Side-chain replacements in a minibinder against a ParB N-terminal domain

The surface this binder covers combines an exposed strand edge, a patch of aromatic and aliphatic side chains, and a rim of polar loops. It belongs to a ParB N-terminal domain-containing protein from Actinomycetes. The 81-residue binder lays its first helix across the patch and pairs a short strand with the edge. All structures and changes in binding here come from prediction, not measurement.

Target sequence: MSQREFFQFLAYRWDVTKAQQIAATLPVHRFDPQPWFGWLNAVALNEEHISTVDLDRPIIAVRLREAEGNAMIIDGWHRIARAQREGVTALPIVVLSEDQEYQVRIFGGDKPGKHGS

Starting binder: DFYEKNKRLLKLVFKFMDGEEMTDEEFEEMIKLLEEVIREMGDEFSEQEKRLYYKFMKVGKESGELKEILKFFMKLNNENQ

Each round modifies the baseline, meaning the best design so far. Target residues are labelled as such, and all others are the binder's.

1. M17->L replaces a helix 1 methionine that rests against target W39 and A42. The predicted binding verdict is steady, so the baseline stays. Leucine touches target F9 and W39, while N77 loses hydrogen bonds to the target backbone. Trading one hydrophobic contact for another seems roughly even here.

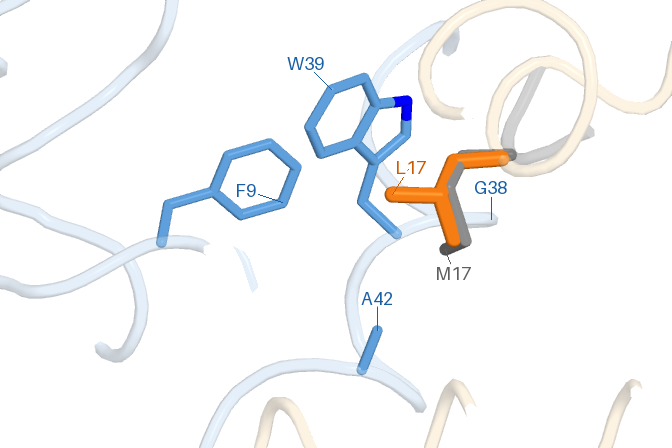
M17->L near target F9, W39 and A42, with the old side chain gray, the new one orange and target residues blue. In every panel, a dashed line is a polar contact in that particular model; the text counts only contacts that most of the models share.

2. K67->E reverses a helix 4 charge, where lysine touches target N41 and hydrogen-bonds to the backbone of target G38. Computed affinity comes back flat, and lysine stays. Glutamate keeps the contact but loses the hydrogen bond, which suggests that bond contributes little.

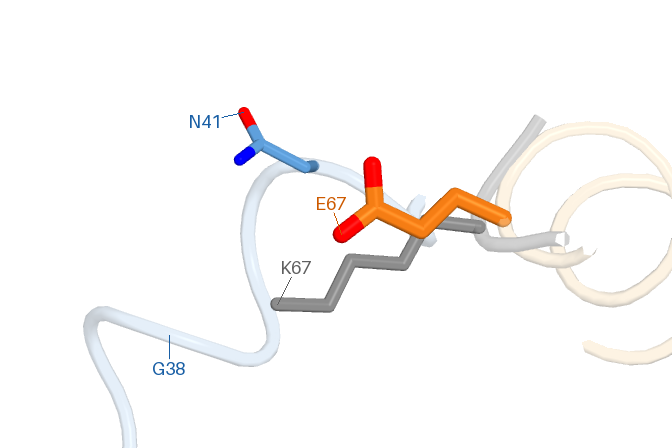
K67->E beside target G38 and N41.

3. E79->Q neutralizes a tail residue lying against target H49. Judged against the baseline, it confers essentially no predicted change and is not kept. Glutamine adds contact with target N46, and its backbone hydrogen-bonds to target H49 and H78, apparently without net benefit.

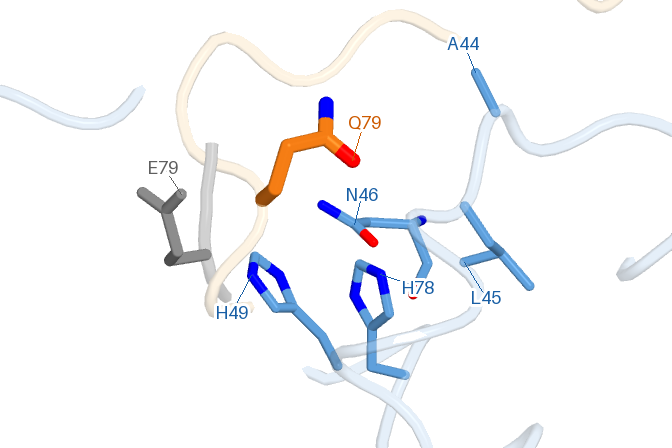
E79->Q with target N46, H49 and H78.

4. L10->I moves a side-chain branch in helix 1, where leucine meets target F9, Y12, L64 and E66. This replacement is flagged as a predicted affinity gain and becomes the baseline. Isoleucine trades target L64 for A67, N6 reaches target Y12, and K7 forms a salt bridge with target E68. The new shape may seat the helix better.

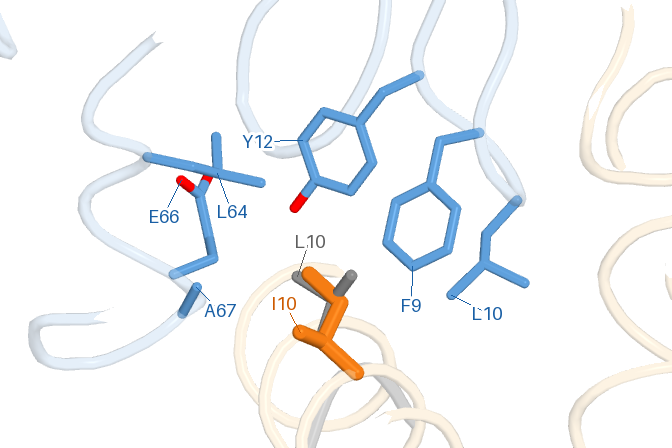
L10->I among target F9, Y12, L64, E66 and A67.

5. D43->R and E79->A come together. D43 in helix 2 only grazes target G116, while the E79 backbone hydrogen-bonds to target H49. Modelled binding is much worse, and both are dropped. Neither new residue holds a lasting contact, the binder shifts, and the K7 salt bridge disappears. Removing two acidic groups could matter, but their effects cannot be separated.

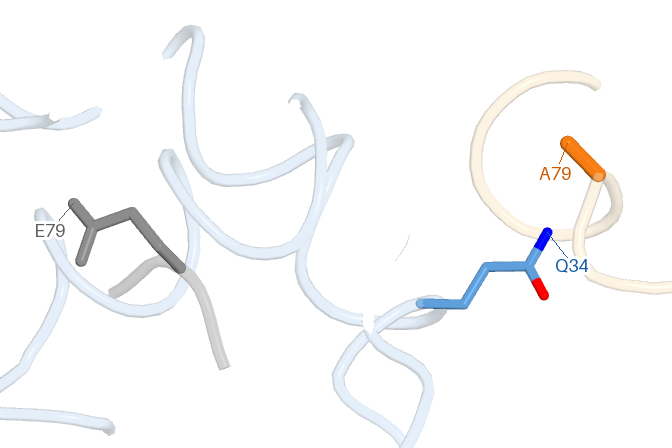
E79->A with target Q34, the old binder overlaid on the new pose.

6. F73->E puts an acid in helix 4, where phenylalanine lies against target L10 and shares a backbone hydrogen bond with it. Computed affinity goes down, so phenylalanine stays. The binder adopts a different pose, with glutamate only brushing target N41. A charge is probably a poor substitute for a ring covering a hydrophobic side chain.

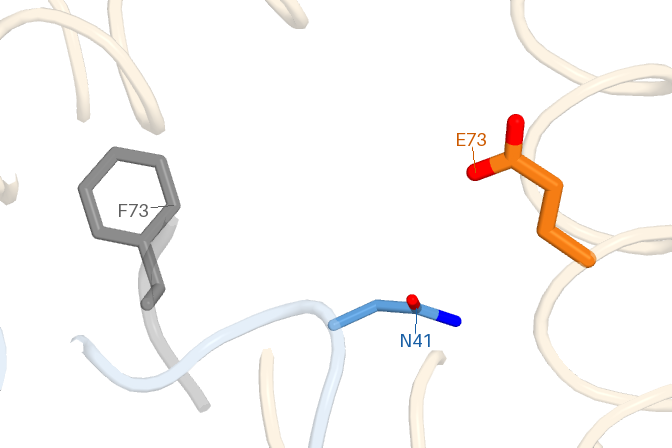
F73->E with target N41, the old binder overlaid on the new pose.

7. Y3->N and E44->K alter a helix 1 contact with target E66 and a helix 2 contact with target F107. Against the baseline, the pair leaves predicted binding about the same and is set aside. Asparagine nearly loses its contact, while lysine touches target F107 and G113. Both positions may be tolerant, or the effects may cancel.

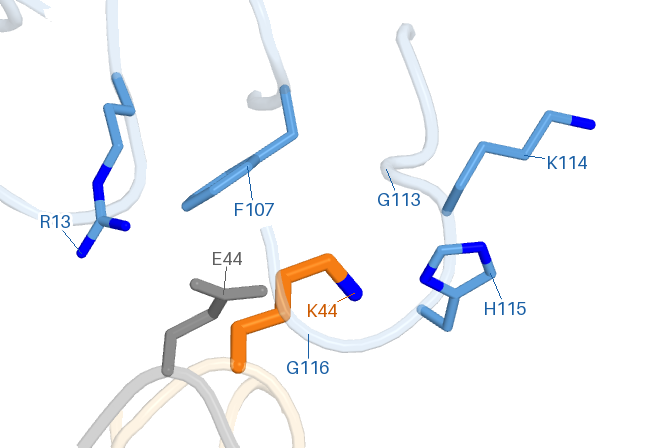
E44->K near target R13, F107 and G113.

8. F14->Y and K75->R change helix 1 and the strand. F14 sits among target F9, W39, N70 and M72, while K75 touches target Q8 and pairs with its backbone. The flag is a predicted gain, and both enter the baseline. Tyrosine keeps most of the ring contacts and hydrogen-bonds to the backbone of target A71. Arginine keeps the pairing but approaches the like-charged target R13, which gains a salt bridge with E49. The K7 salt bridge is lost. The added hydroxyl is a plausible contributor, though neither replacement is tested alone.

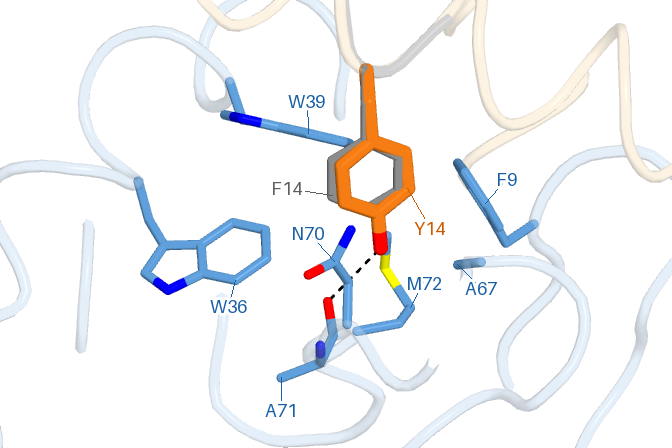
F14->Y among target F9, W39, A71 and M72.

9. R75->D reverses the charge of the strand residue paired with target Q8 and close to target R13. The predicted verdict is much weaker binding, so arginine stays. Aspartate preserves the pairing, but K67 and L70 lose contact with target A42, and K67 loses its bond to target G38. Charge alone would suggest a benefit. Aspartate's poor strand propensity may instead unsettle this segment and the neighboring helix 4.

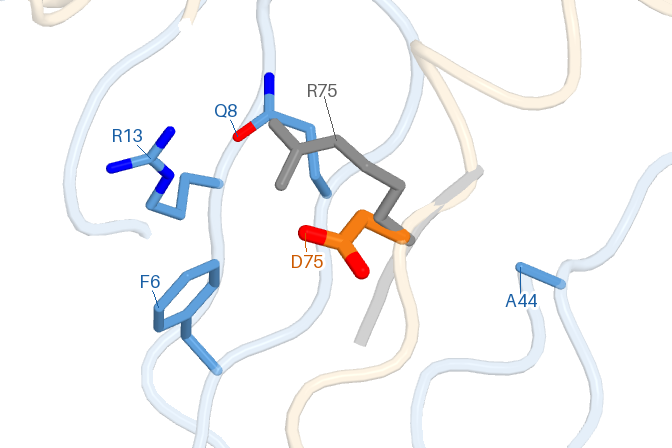
R75->D with target F6, Q8, R13 and A44.

10. M17->L returns on the current baseline, where methionine still touches target W39 and A42. Computed affinity goes up, and leucine is carried forward. It touches target W39, while I10 regains target F9. Since the same replacement is neutral in round 1, its value seems to depend on the intervening changes, perhaps I10 and Y14 along the same helix face.

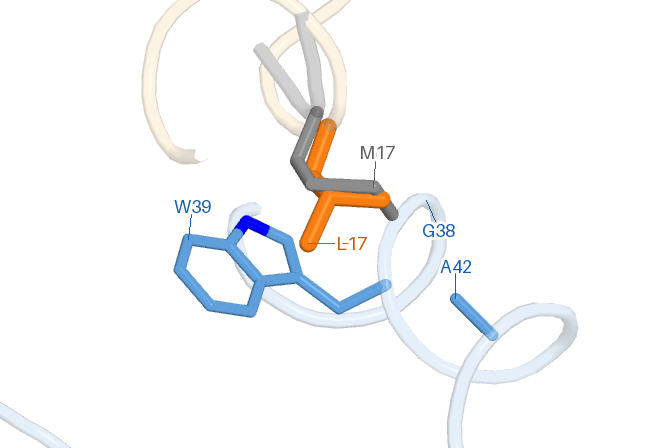
M17->L beside target G38, W39 and A42.

11. E49->L and F73->Y replace the helix 3 salt-bridge partner of target R13 and the ring covering target L10. Judged against the baseline, they greatly diminish predicted binding and are discarded. In a shifted pose, leucine meets target F9 and L10, while tyrosine touches target N41 and bonds to the backbone of target G38. I10 and Y14 both lose target F9, so the new contacts seem to come at the expense of the central ones. Either replacement could be responsible.

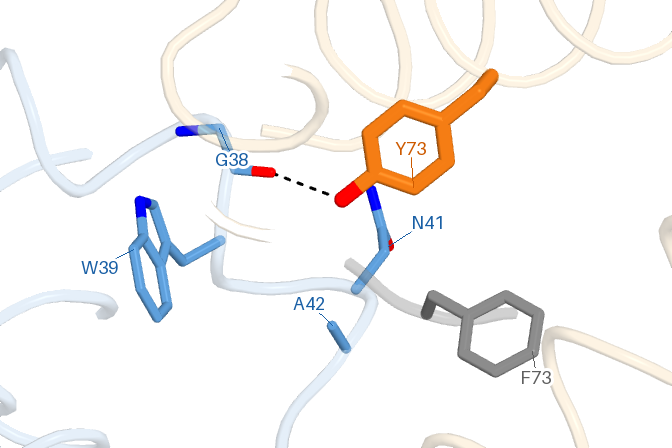
F73->Y near target G38 and N41, the old binder overlaid on the new pose.

12. F45->Y and K71->A change a loop residue that skims target Q8 and R13, and a helix 4 lysine resting on target A42 and A44. The pair is flagged as a predicted affinity loss and is not kept. Tyrosine remains peripheral, and alanine hardly reaches either of the lysine's partners. Losing that long aliphatic stem is a plausible cause, though it is not isolated.

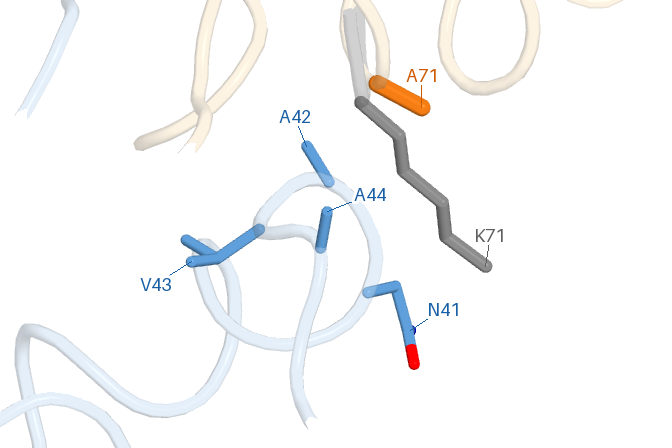
K71->A beside target A42 and A44.

13. Y14->N, L17->H and L34->R introduce three polar side chains. Y14 contacts target F9, W39, A67 and M72 and bonds to target A71, L17 touches target W39, and L34 in helix 2 grazes target L10. Modelled binding is far worse, and the baseline stands. The variant cannot be placed reliably, so its contacts are unknown. Together the replacements probably dismantle the hydrophobic face.

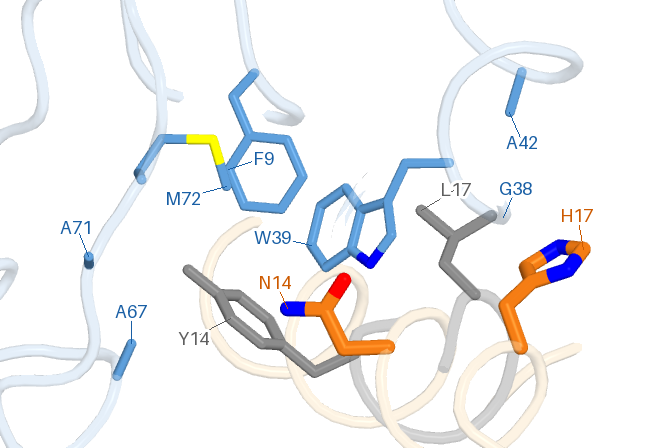
Y14->N and L17->H near target F9, W39 and M72, the variant overlaid on the earlier pose.

14. K67->E, L76->P and E79->D span helix 4, the strand and the tail. K67 touches target N41 and A42, L76 touches target H78, and E79 only brushes target Q3. Computed affinity rises, and all three join the baseline. E67 keeps the same partners, proline rests on target F7, and aspartate touches target H49 while hydrogen-bonding to target N46 and, through its backbone, target H78. K71 and Q81 also gain hydrogen bonds. Proline and aspartate may organize the tail, but no single replacement can take the credit.

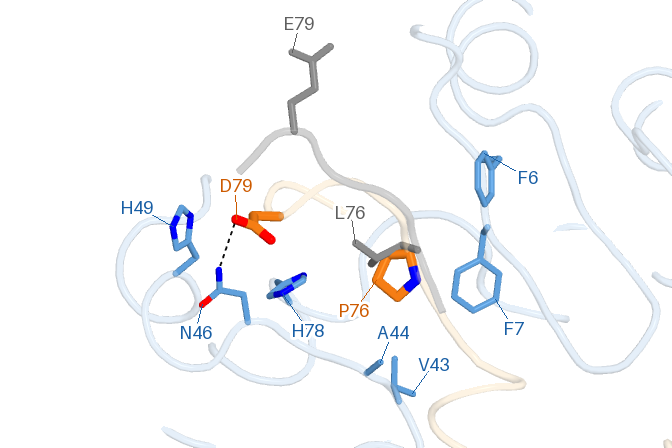
L76->P and E79->D with target F7, N46, H49 and H78.

15. N77->V replaces a tail asparagine that touches target E5 and F6 and hydrogen-bonds to the backbones of target R4 and F6. Relative to the baseline, it confers no real predicted change, so asparagine stays. Valine keeps the backbone pairing with target F6 and touches target R13. D79 gains a backbone bond to target R4 but loses its bond to target N46, so the rearrangements may balance.

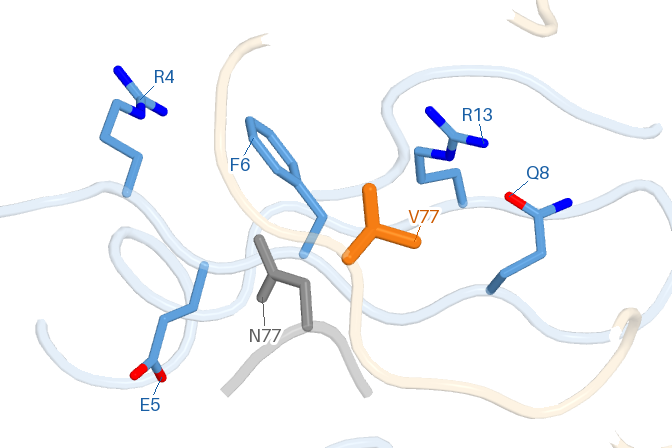
N77->V near target R4, E5, F6 and R13.

16. E65->N changes a loop residue with no lasting target contact. The flag reads no expected effect on affinity, and the baseline is unchanged. Asparagine also stays clear of the target, which likely explains the result.

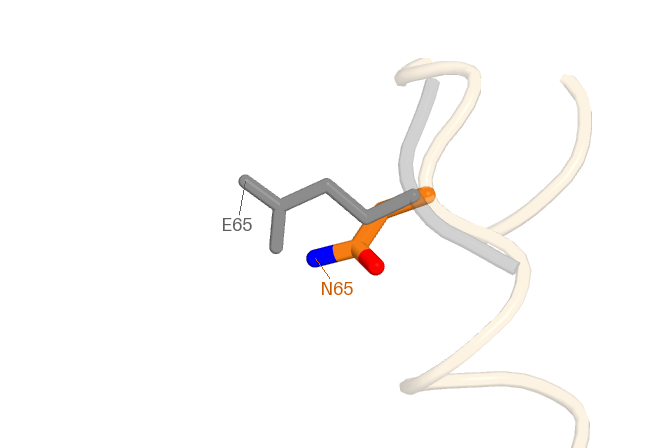
E65->N, with no target residue close enough to draw.

17. D18->N accompanies another try of N77->V. D18 in helix 1 hydrogen-bonds to target W39, and N77 lies along target R4, E5 and F6. The predicted verdict is steady, and neither is kept. N18 preserves the hydrogen bond, while valine behaves as in round 15. Position 18 apparently does not need a charge to make that bond.

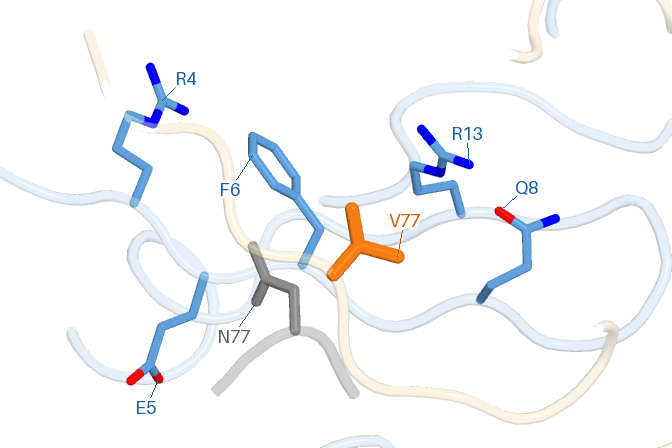
N77->V with target R4, E5, F6, Q8 and R13.

18. Y3->F, M41->R and D79->E alter three separate sites. Y3 touches target E66, G109 and D110, M41 in helix 2 touches target A11 and F107, and D79 engages target N46, H49 and H78. Computed affinity falls, so all three are dropped. Phenylalanine retains only target E66, and arginine exchanges the hydrophobic contacts for a bond to the backbone of target G109. Glutamate keeps its partners and adds a bond to target H49, although N80 loses one to target R79. Reduced packing at positions 3 and 41 may explain the loss, but the effects are not separated.

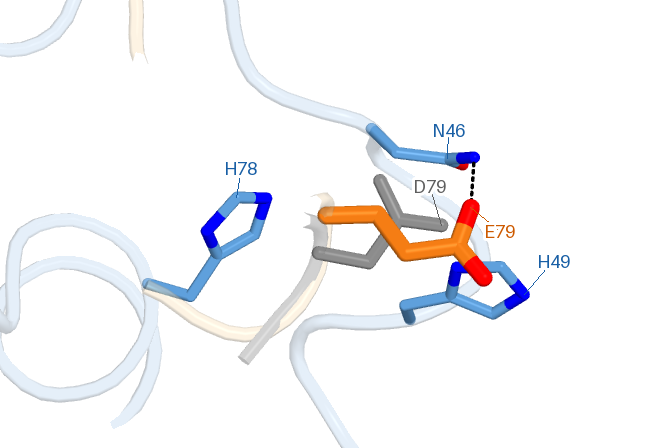
D79->E beside target N46, H49 and H78.

The best design is the baseline from round 14, which is predicted to bind far better than the start. It carries L10->I, F14->Y, M17->L, K67->E, K75->R, L76->P and E79->D.

Final binder: DFYEKNKRLIKLVYKFLDGEEMTDEEFEEMIKLLEEVIREMGDEFSEQEKRLYYKFMKVGKESGELEEILKFFMRPNNDNQ

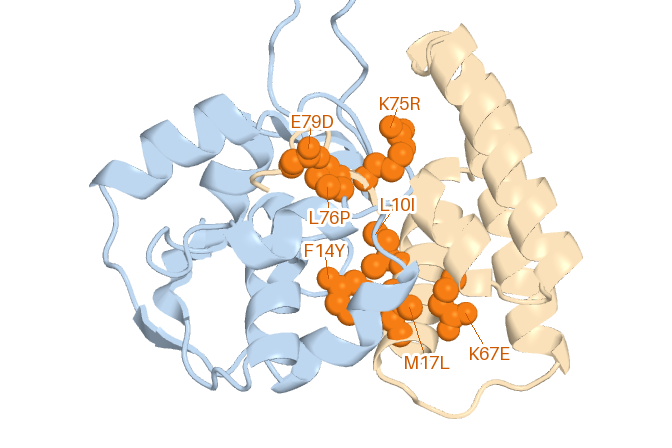
The final complex, with the target pale blue, the binder pale orange and side chains that differ from the start as orange spheres.

The predictions favor a hydrophobic helix face over target F9, Y12 and W39. That means isoleucine at binder position 10, tyrosine at 14 and, alongside those, leucine at 17, with a hydrogen-bond acceptor at 18. Along the strand edge, they favor F73 over target L10 and R75 paired with target Q8, with E49 nearby to meet target R13. M74, which is never varied, also sits in the hydrophobic patch. In the tail, the favored combination puts P76 on target F7 and D79 by target N46 and H49. Positions 65, 67 and 77 tolerate the replacements tried.

The clearest things to avoid are glutamate at 73 and aspartate at 75, even though the latter lies near a target arginine. Combined replacements also argue, less specifically, against making the helix 1 face polar, trimming 71 or 79 to alanine, removing the E49 salt bridge, or giving up the packing at 3 and 41.